# Side-chain replacements in a minibinder against RBBP9

The target was the hydrolase RBBP9.

Target sequence: MTQFVIVPGNGGGDVESSNWYAWARDKLKELPGVEVTLTNMPDPVLARKSVWVPFMHEKLHCSENTVIIGHSSGAEAAMRYTEKYKVKGIILVSACFTDLGSETEKVSGYYDDPWLWEEIKSNTDFIIQFGSEDDPFISFKSEQCVVAENLQSDFRKFSDRGHFMSSTFPELINTIKDLNNI

Starting binder sequence: MSKKDRNRLIREAFETFKMFVLENENKEEFDLDEFKKLLQKFFKKHPDLLDEVFKYYTNFLAEVLKKRKQ

The two are predicted to dock like this:
């Protein structure tokens, strides 16, 4: 059936009490034929590609039946994973594609190589993206819109959601419920 | 303080704490007073940011302490 894997943003602590993650898992579990994976990541502060992408494949068991929901650092992990492996879909929340001028992002590994946008698109059935104009961490225009343009994502835009750190995220669930093959 | 300035300071605090983890992840020991000073740097000038920055401080400190106890 369909597996949802929620890949969190870095630095937020226990995923069970962070942002909307546990709330979304509980809502998704109400859908028939759905399995949801929400697990604290290794390397949770630095979120390095060399740790997160193998972990998603080997320990979270992401596969061609997986929809990856990636938030912030988890969005870059979802994109890099999908360069290499087929998935059913990716849902990106607060995505970026550069190191943002940050030394810790520079060493994370996500930005060392050119983005293989065409490979990502060829390895997933759909790409949905949520972004907010007022995100204090990730520029809407220079980062989020550029990701959306390269991926031709179904881009859901907001003006007041910041970095998507609220305890609920109803639009995520409503969007997933509208998908035909879940 | 404006929302723009507040957000910038929160980003700077987050980056500072991430750098501390990066610089110390392979060390067997670290100076807890150094980590405390990073927190104090932000609160001395911006006491109104305590609630938002303290969450990141405690998360990052817990990560360092886990490594130390192993």
């Amino acid at each position: 059936m369909t597996q949802f894997v929620i890949v969190p943003g870095n630095g937020g602590g226990d995923v069970e009490s962070s942002n909307w993650y546990a709330w979304a898992r509980d809502k998704l579990k109400e859908l028939p034929g759905v399995e949801v994976t929400l697990t604290n990541m290794p390397d949770p502060v630095l979120a390095r590609k060399s740790v997160w992408v193998p972990f998603m494949h080997e320990k979270l068991h992401c596969s061609e039946n997986t929809v990856i929901i990636g938030h912030s650092s988890g969005a870059e992990a979802a994109m890099r994973y999908t360069e290499k492996y087929k998935v059913k879909g990716i849902i990106l929340v607060s995505a970026c594609f550069t190191d943002l001028g940050s030394e810790t992002e520079k060493v994370s590994g996500y930005y060392d190589d050119p983005w293989l946008w065409e490979e990502i698109k060829s390895n997933t059935d759909f790409i949905i993206q949520f972004g907010s104009e007022d995100d204090p961490f990730i520029s809407f225009k220079s980062e989020q819109c550029v990701v959306a343009e390269n991926l031709q994502s179904d881009f859901r835009k907001f003006s007041d959601r910041g970095h998507f750190m609220s305890s609920t995220f109803p639009e995520l669930i409503n969007t997933i419920k509208d998908l035909n093959n879940i | 303080m404006s929302k723009k300035d507040r957000n910038r300071l929160i980003r700077e605090a987050f980056e500072t704490f991430k750098m501390f983890v990066l610089e110390n992840e392979n060390k067997e020991e670290f100076d807890l007073d150094e980590f405390k000073k990073l927190l104090q740097k932000f609160f001395k000038k911006h006491p109104d940011l305590l609630d938002e920055v303290f969450k990141y401080y405690t998360n990052f400190l817990a990560e360092v302490l886990k490594k130390r106890k192993q």

Every structure and effect described here was computed, and none was confirmed by experiment.

## Trial 1: Lys67Gln

Lys67Gln, in the binder's helix 3, was flagged for a large predicted affinity gain. Lysine had made no lasting contact, while glutamine grazed target Met41 and Pro44. Elsewhere, binder Phe17 gained packing against target Val45, and binder Glu25 no longer sat near the like-charged target Asp43, so the benefit may have been partly indirect. This variant became the incumbent, the best design so far.

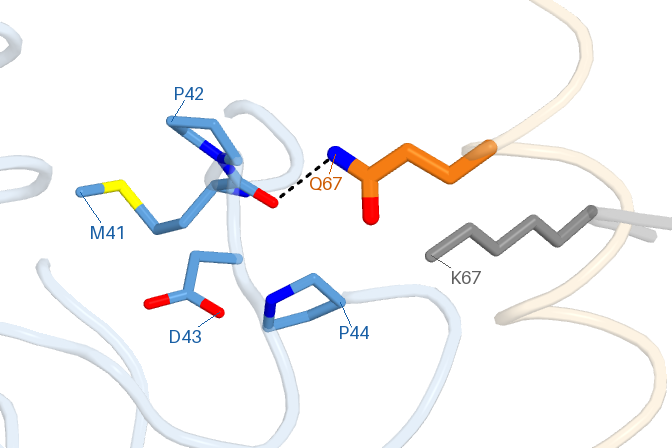
Lys67Gln near target Met41 and Pro44, with the old binder overlaid on the new pose (old side chain gray, new orange, target residues blue). Only one of the repeated predictions is pictured each time, with dashes for its possible hydrogen bonds; only those that persist from model to model count as bonds in the text.

## Trial 2: Asn7Asp and Phe17Leu

Once Asn7Asp and Phe17Leu were in helix 1, predicted affinity was far lower. Aspartate rested against target Pro136 as asparagine had, but leucine lost the phenylalanine's contact with target Val45. Neither replacement could be blamed alone, and both were dropped.

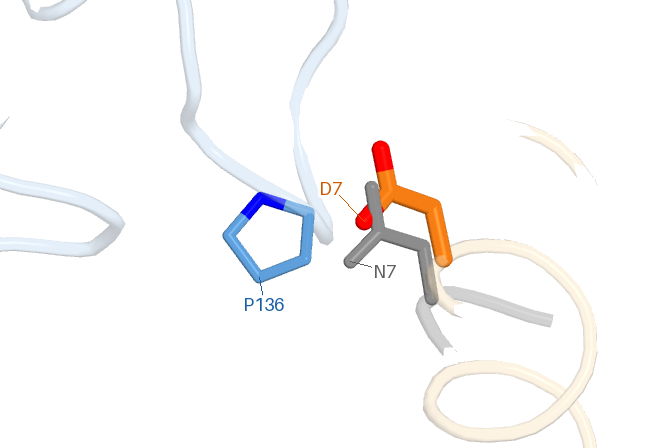
Asn7Asp beside target Pro136.

## Trial 3: Lys18Trp

Lys18Trp, in helix 1, appeared highly detrimental to modelled binding. Lysine had lain against target Val45, hydrogen-bonded to target Thr104 and formed a salt bridge with target Glu105. The variant could not be placed reliably, but a bulky, neutral ring plausibly suited this polar site poorly. The incumbent stayed.

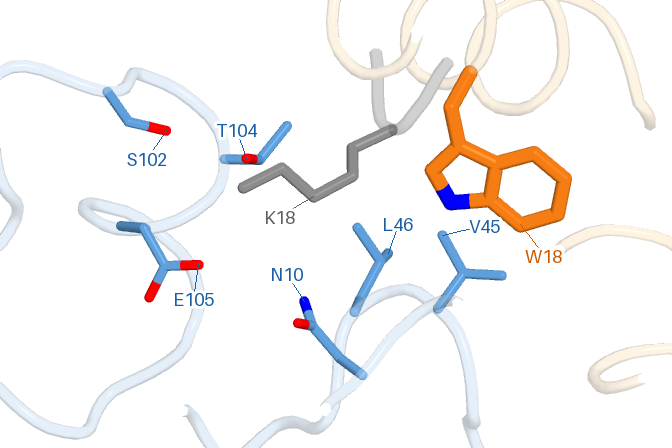
Lys18Trp overlaid on the earlier design's pose, near target Val45, Thr104 and Glu105.

## Trial 4: Phe17Ile

The prediction flagged Phe17Ile for a large affinity loss. Isoleucine made no stable contact, and the neighbouring binder Lys18 also lost its packing against target Val45. As with leucine, the smaller side chain probably lacked the ring's reach from helix 1 to that valine. Phe17 was kept.

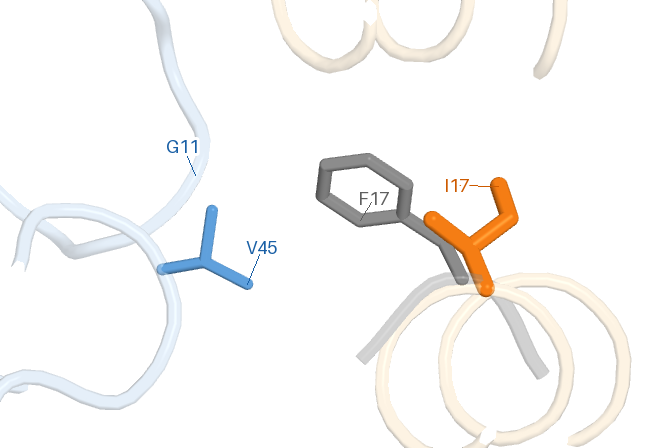
Phe17Ile with target Gly11 and Val45.

## Trial 5: Glu15His and Lys18His

With Glu15His and Lys18His in helix 1, computed affinity fell steeply. Glutamate had hydrogen-bonded to target Ser102 and Thr104 and to the backbone of target Glu103 and Thr104, beside the lysine's salt bridge. Changing both residues may have dismantled this polar network, although the new pose was too uncertain to tell. The incumbent stood.

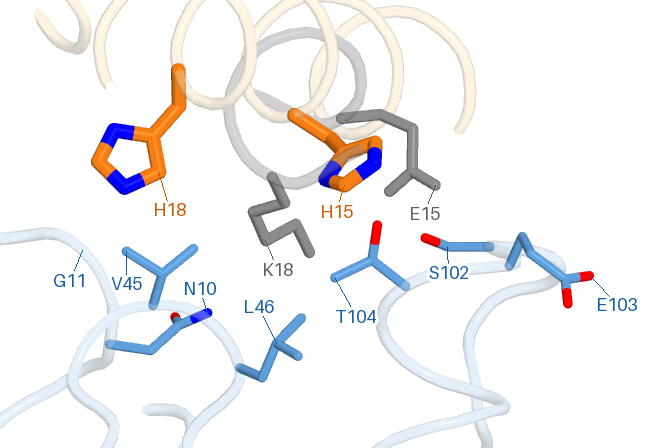
Glu15His and Lys18His near target Val45, Ser102, Glu103 and Thr104.

## Trial 6: Asn7Gln

Asn7Gln, early in helix 1, looked very harmful to predicted binding. Both amides touched target Pro136. Farther away, binder Glu15 lost packing against target Thr104 and binder Phe60 gained it against target Gly11, shifts that did not explain so large a loss. Asn7 remained.

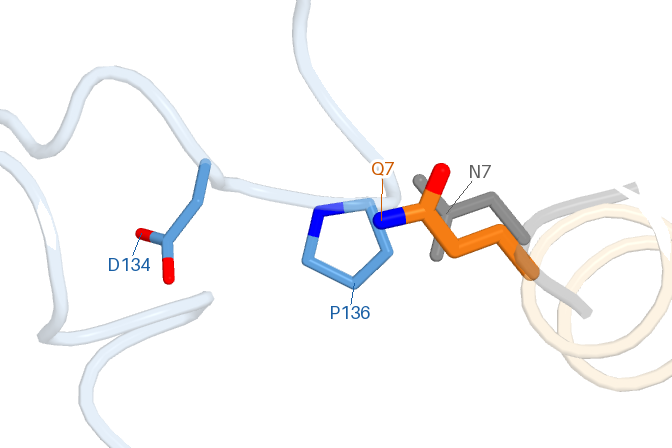
Asn7Gln beside target Asp134 and Pro136.

## Trial 7: Phe60Val

Phe60Val, in helix 3, was flagged for a large gain in modelled affinity. Phenylalanine had lain over target Gly12 and Gly13, whereas valine sat against Gly11 and Gly12. A glycine loop offers mostly backbone, which a compact side chain may have fitted more easily. Binder Glu63 also came into contact with target Asp14, despite their shared negative charge. This variant became the incumbent.

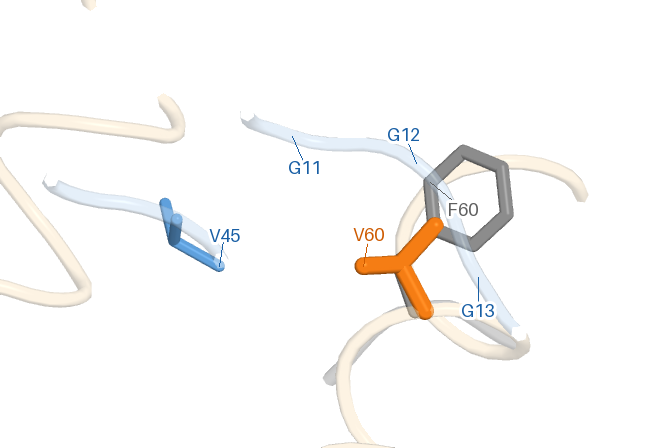
Phe60Val with target Gly11, Gly12, Gly13 and Val45.

## Trial 8: Arg11Val and Phe14His

Once Arg11Val and Phe14His were in helix 1, expected affinity was about the same. Valine kept arginine's packing against target Pro136 and Phe137 but lost its hydrogen bond to the proline's backbone. Histidine, like phenylalanine, touched target Phe137, and it exchanged packing against target Asn10 for a hydrogen bond. The effects may have been small or may have cancelled. The incumbent was retained.

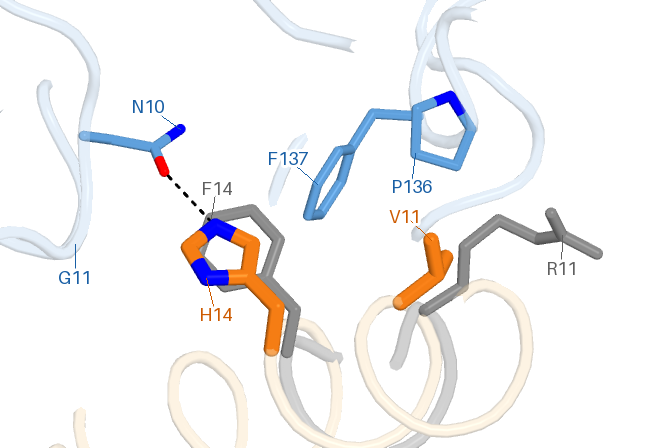
Arg11Val and Phe14His near target Asn10, Pro136 and Phe137.

## Trial 9: Glu15Thr

Glu15Thr appeared detrimental to predicted binding. In the incumbent, this helix 1 glutamate touched and hydrogen-bonded to target Ser102. Threonine found no lasting partner, probably because it was too short, and was not adopted.

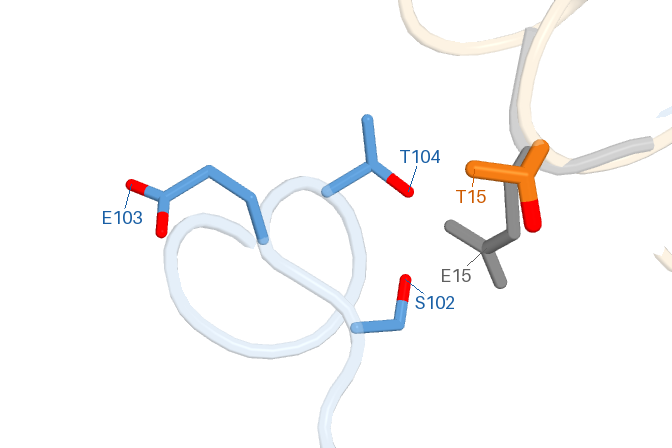
Glu15Thr with target Ser102, Glu103 and Thr104.

## Trial 10: Val60Leu

Val60Leu registered as roughly neutral for computed affinity. Leucine only brushed target Gly11, Gly12 and Gly13, and binder Glu63 parted from target Asp14. Looser packing may have been offset by less charge repulsion. Val60 stayed.

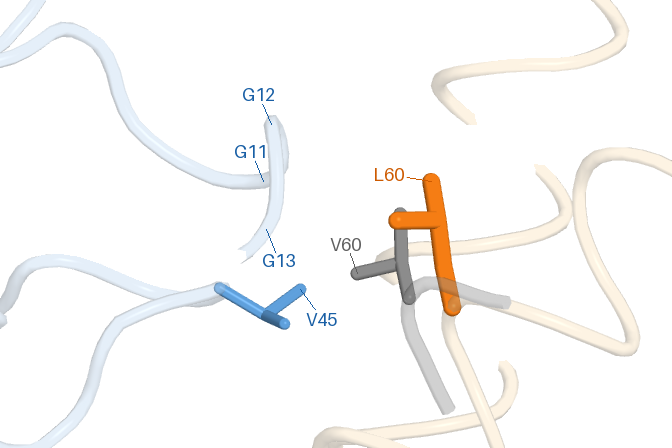
Val60Leu beside target Gly11, Gly12 and Gly13.

## Trial 11: Lys18Leu

With Lys18Leu in the sequence, predicted affinity was much lower. Leucine preserved the packing against target Val45 and Thr104 but could form neither the hydrogen bond to that threonine nor the salt bridge to target Glu105. Nonpolar contact alone seemed insufficient here, and the incumbent held.

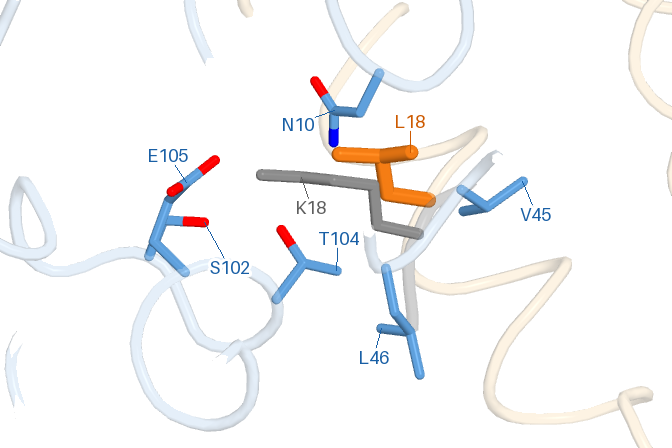
Lys18Leu with target Val45, Thr104 and Glu105.

## Trial 12: Lys4Glu

Lys4Glu appeared inconsequential for modelled binding. Neither residue engaged the target from this spot near the start of helix 1, which probably explained why reversing the charge mattered so little. The replacement was not carried forward.

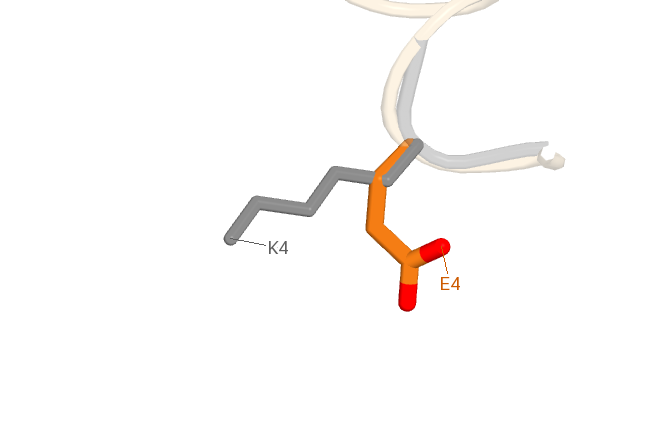
Lys4Glu, with no target residue close enough to draw.

## Trial 13: Glu25Ala

Glu25Ala, in the loop after helix 1, was flagged for a predicted affinity loss. Glutamate had formed a salt bridge with target Arg48, while the small, uncharged alanine held no contact. Losing that charge pair was the likely cost, and Glu25 was kept.

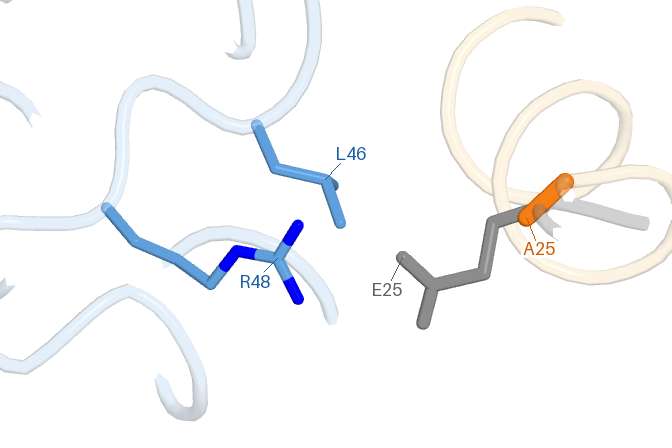
Glu25Ala near target Leu46 and Arg48.

## Trial 14: Lys18Gln

Once Lys18Gln was in place, computed affinity was lower. Glutamine kept the packing and the hydrogen bond to target Thr104, and added a bond to the backbone of target Val45, but lost the salt bridge to target Glu105. The loss was milder than with leucine, suggesting that hydrogen bonds partly made up for the missing charge. The incumbent stayed.

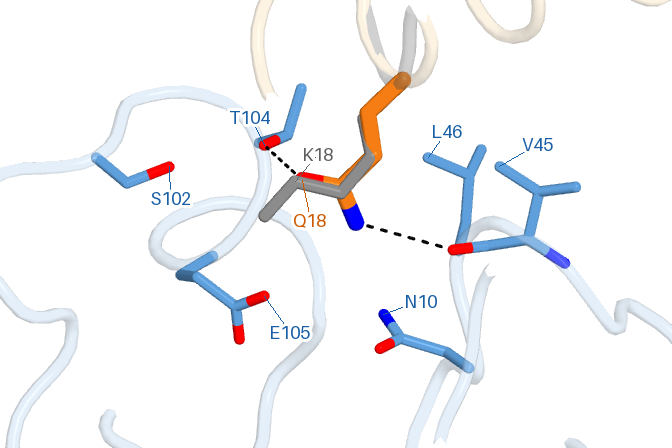
Lys18Gln with target Val45, Thr104 and Glu105.

## Trial 15: Val60Tyr and Gln67Asn

Val60Tyr and Gln67Asn, both in helix 3, appeared strongly detrimental to predicted binding. Tyrosine lay over target Gly12 and Gly13, as phenylalanine once had. The incumbent's glutamine had hydrogen-bonded to the backbone of target Met41 and rested against target Pro44, while the shorter asparagine merely skimmed the proline. Either change could have hurt, and neither was kept.

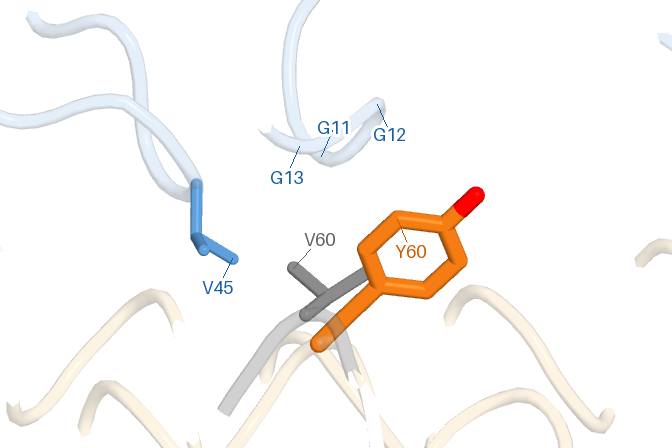
Val60Tyr beside target Gly11, Gly12 and Gly13.

## Trial 16: Arg11Val and Glu63Met

Arg11Val with Glu63Met was flagged for a gain in predicted affinity. Valine again kept the packing against target Pro136 and Phe137 without arginine's hydrogen bond. In helix 3, methionine retained contact with target Gly13 and reached target Pro44, leaving no negative charge beside target Asp14. Relief of that repulsion was a plausible cause, though neither replacement was tested alone. Both entered the incumbent.

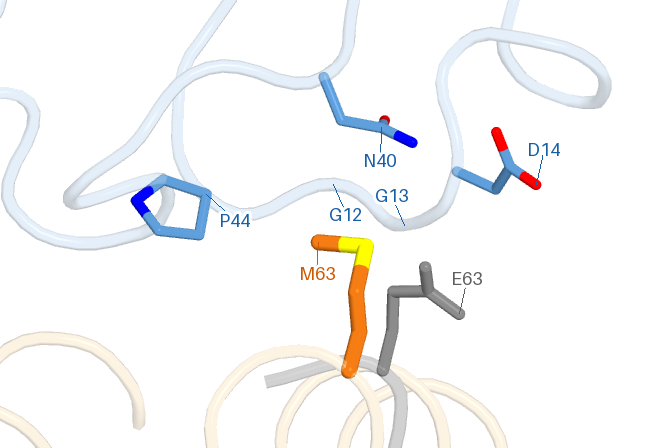
Glu63Met with target Gly13, Asp14 and Pro44.

## Trial 17: Glu25Met

With Glu25Met in the binder's loop, expected affinity dropped sharply. Methionine traded the salt bridge with target Arg48 for packing against target Leu46, which binder Val21 stopped touching. As with alanine, the missing charge probably mattered, and the lost Val21 contact may have added to the cost. The incumbent was unchanged.

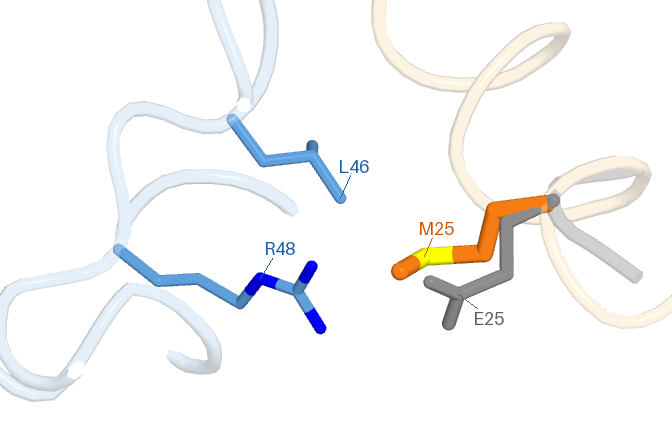
Glu25Met near target Leu46 and Arg48.

## What the predictions favored

The best design came from trial 16 and carried Arg11Val, Phe60Val, Glu63Met and Lys67Gln. It was predicted to bind far better than the start, with a confidently modelled interface.

Final binder sequence: MSKKDRNRLIVEAFETFKMFVLENENKEEFDLDEFKKLLQKFFKKHPDLLDEVFKYYTNVLAMVLKQRKQ

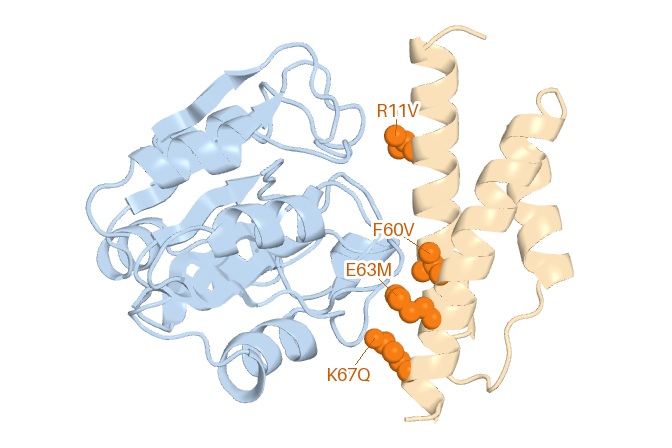
The final complex, with the target pale blue, the binder pale orange and side chains that differ from the start as orange spheres.

The predictions favored charged binder residues with specific partners: Lys18 for target Thr104 and Glu105, Glu15 for target Ser102, and Glu25 for target Arg48. Every variant that replaced one of them fared worse, even when packing survived.

Around these, they favored an aromatic Phe17 against target Val45, with binder Val21 and Leu22 covering nearby hydrophobic residues. Binder Asn7, Val11 and Phe14 lined the target's Pro136 and Phe137 patch, where position 11 did not appear to need arginine. In helix 3, the preferred set was valine or leucine at 60 against the target's glycine loop, an uncharged methionine at 63, and a glutamine at 67 long enough to reach the backbone of target Met41.

The predictions argued against smaller aliphatic residues at binder position 17, glutamine at 7, aromatic rings at 60 and, more tentatively, a negative charge facing target Asp14.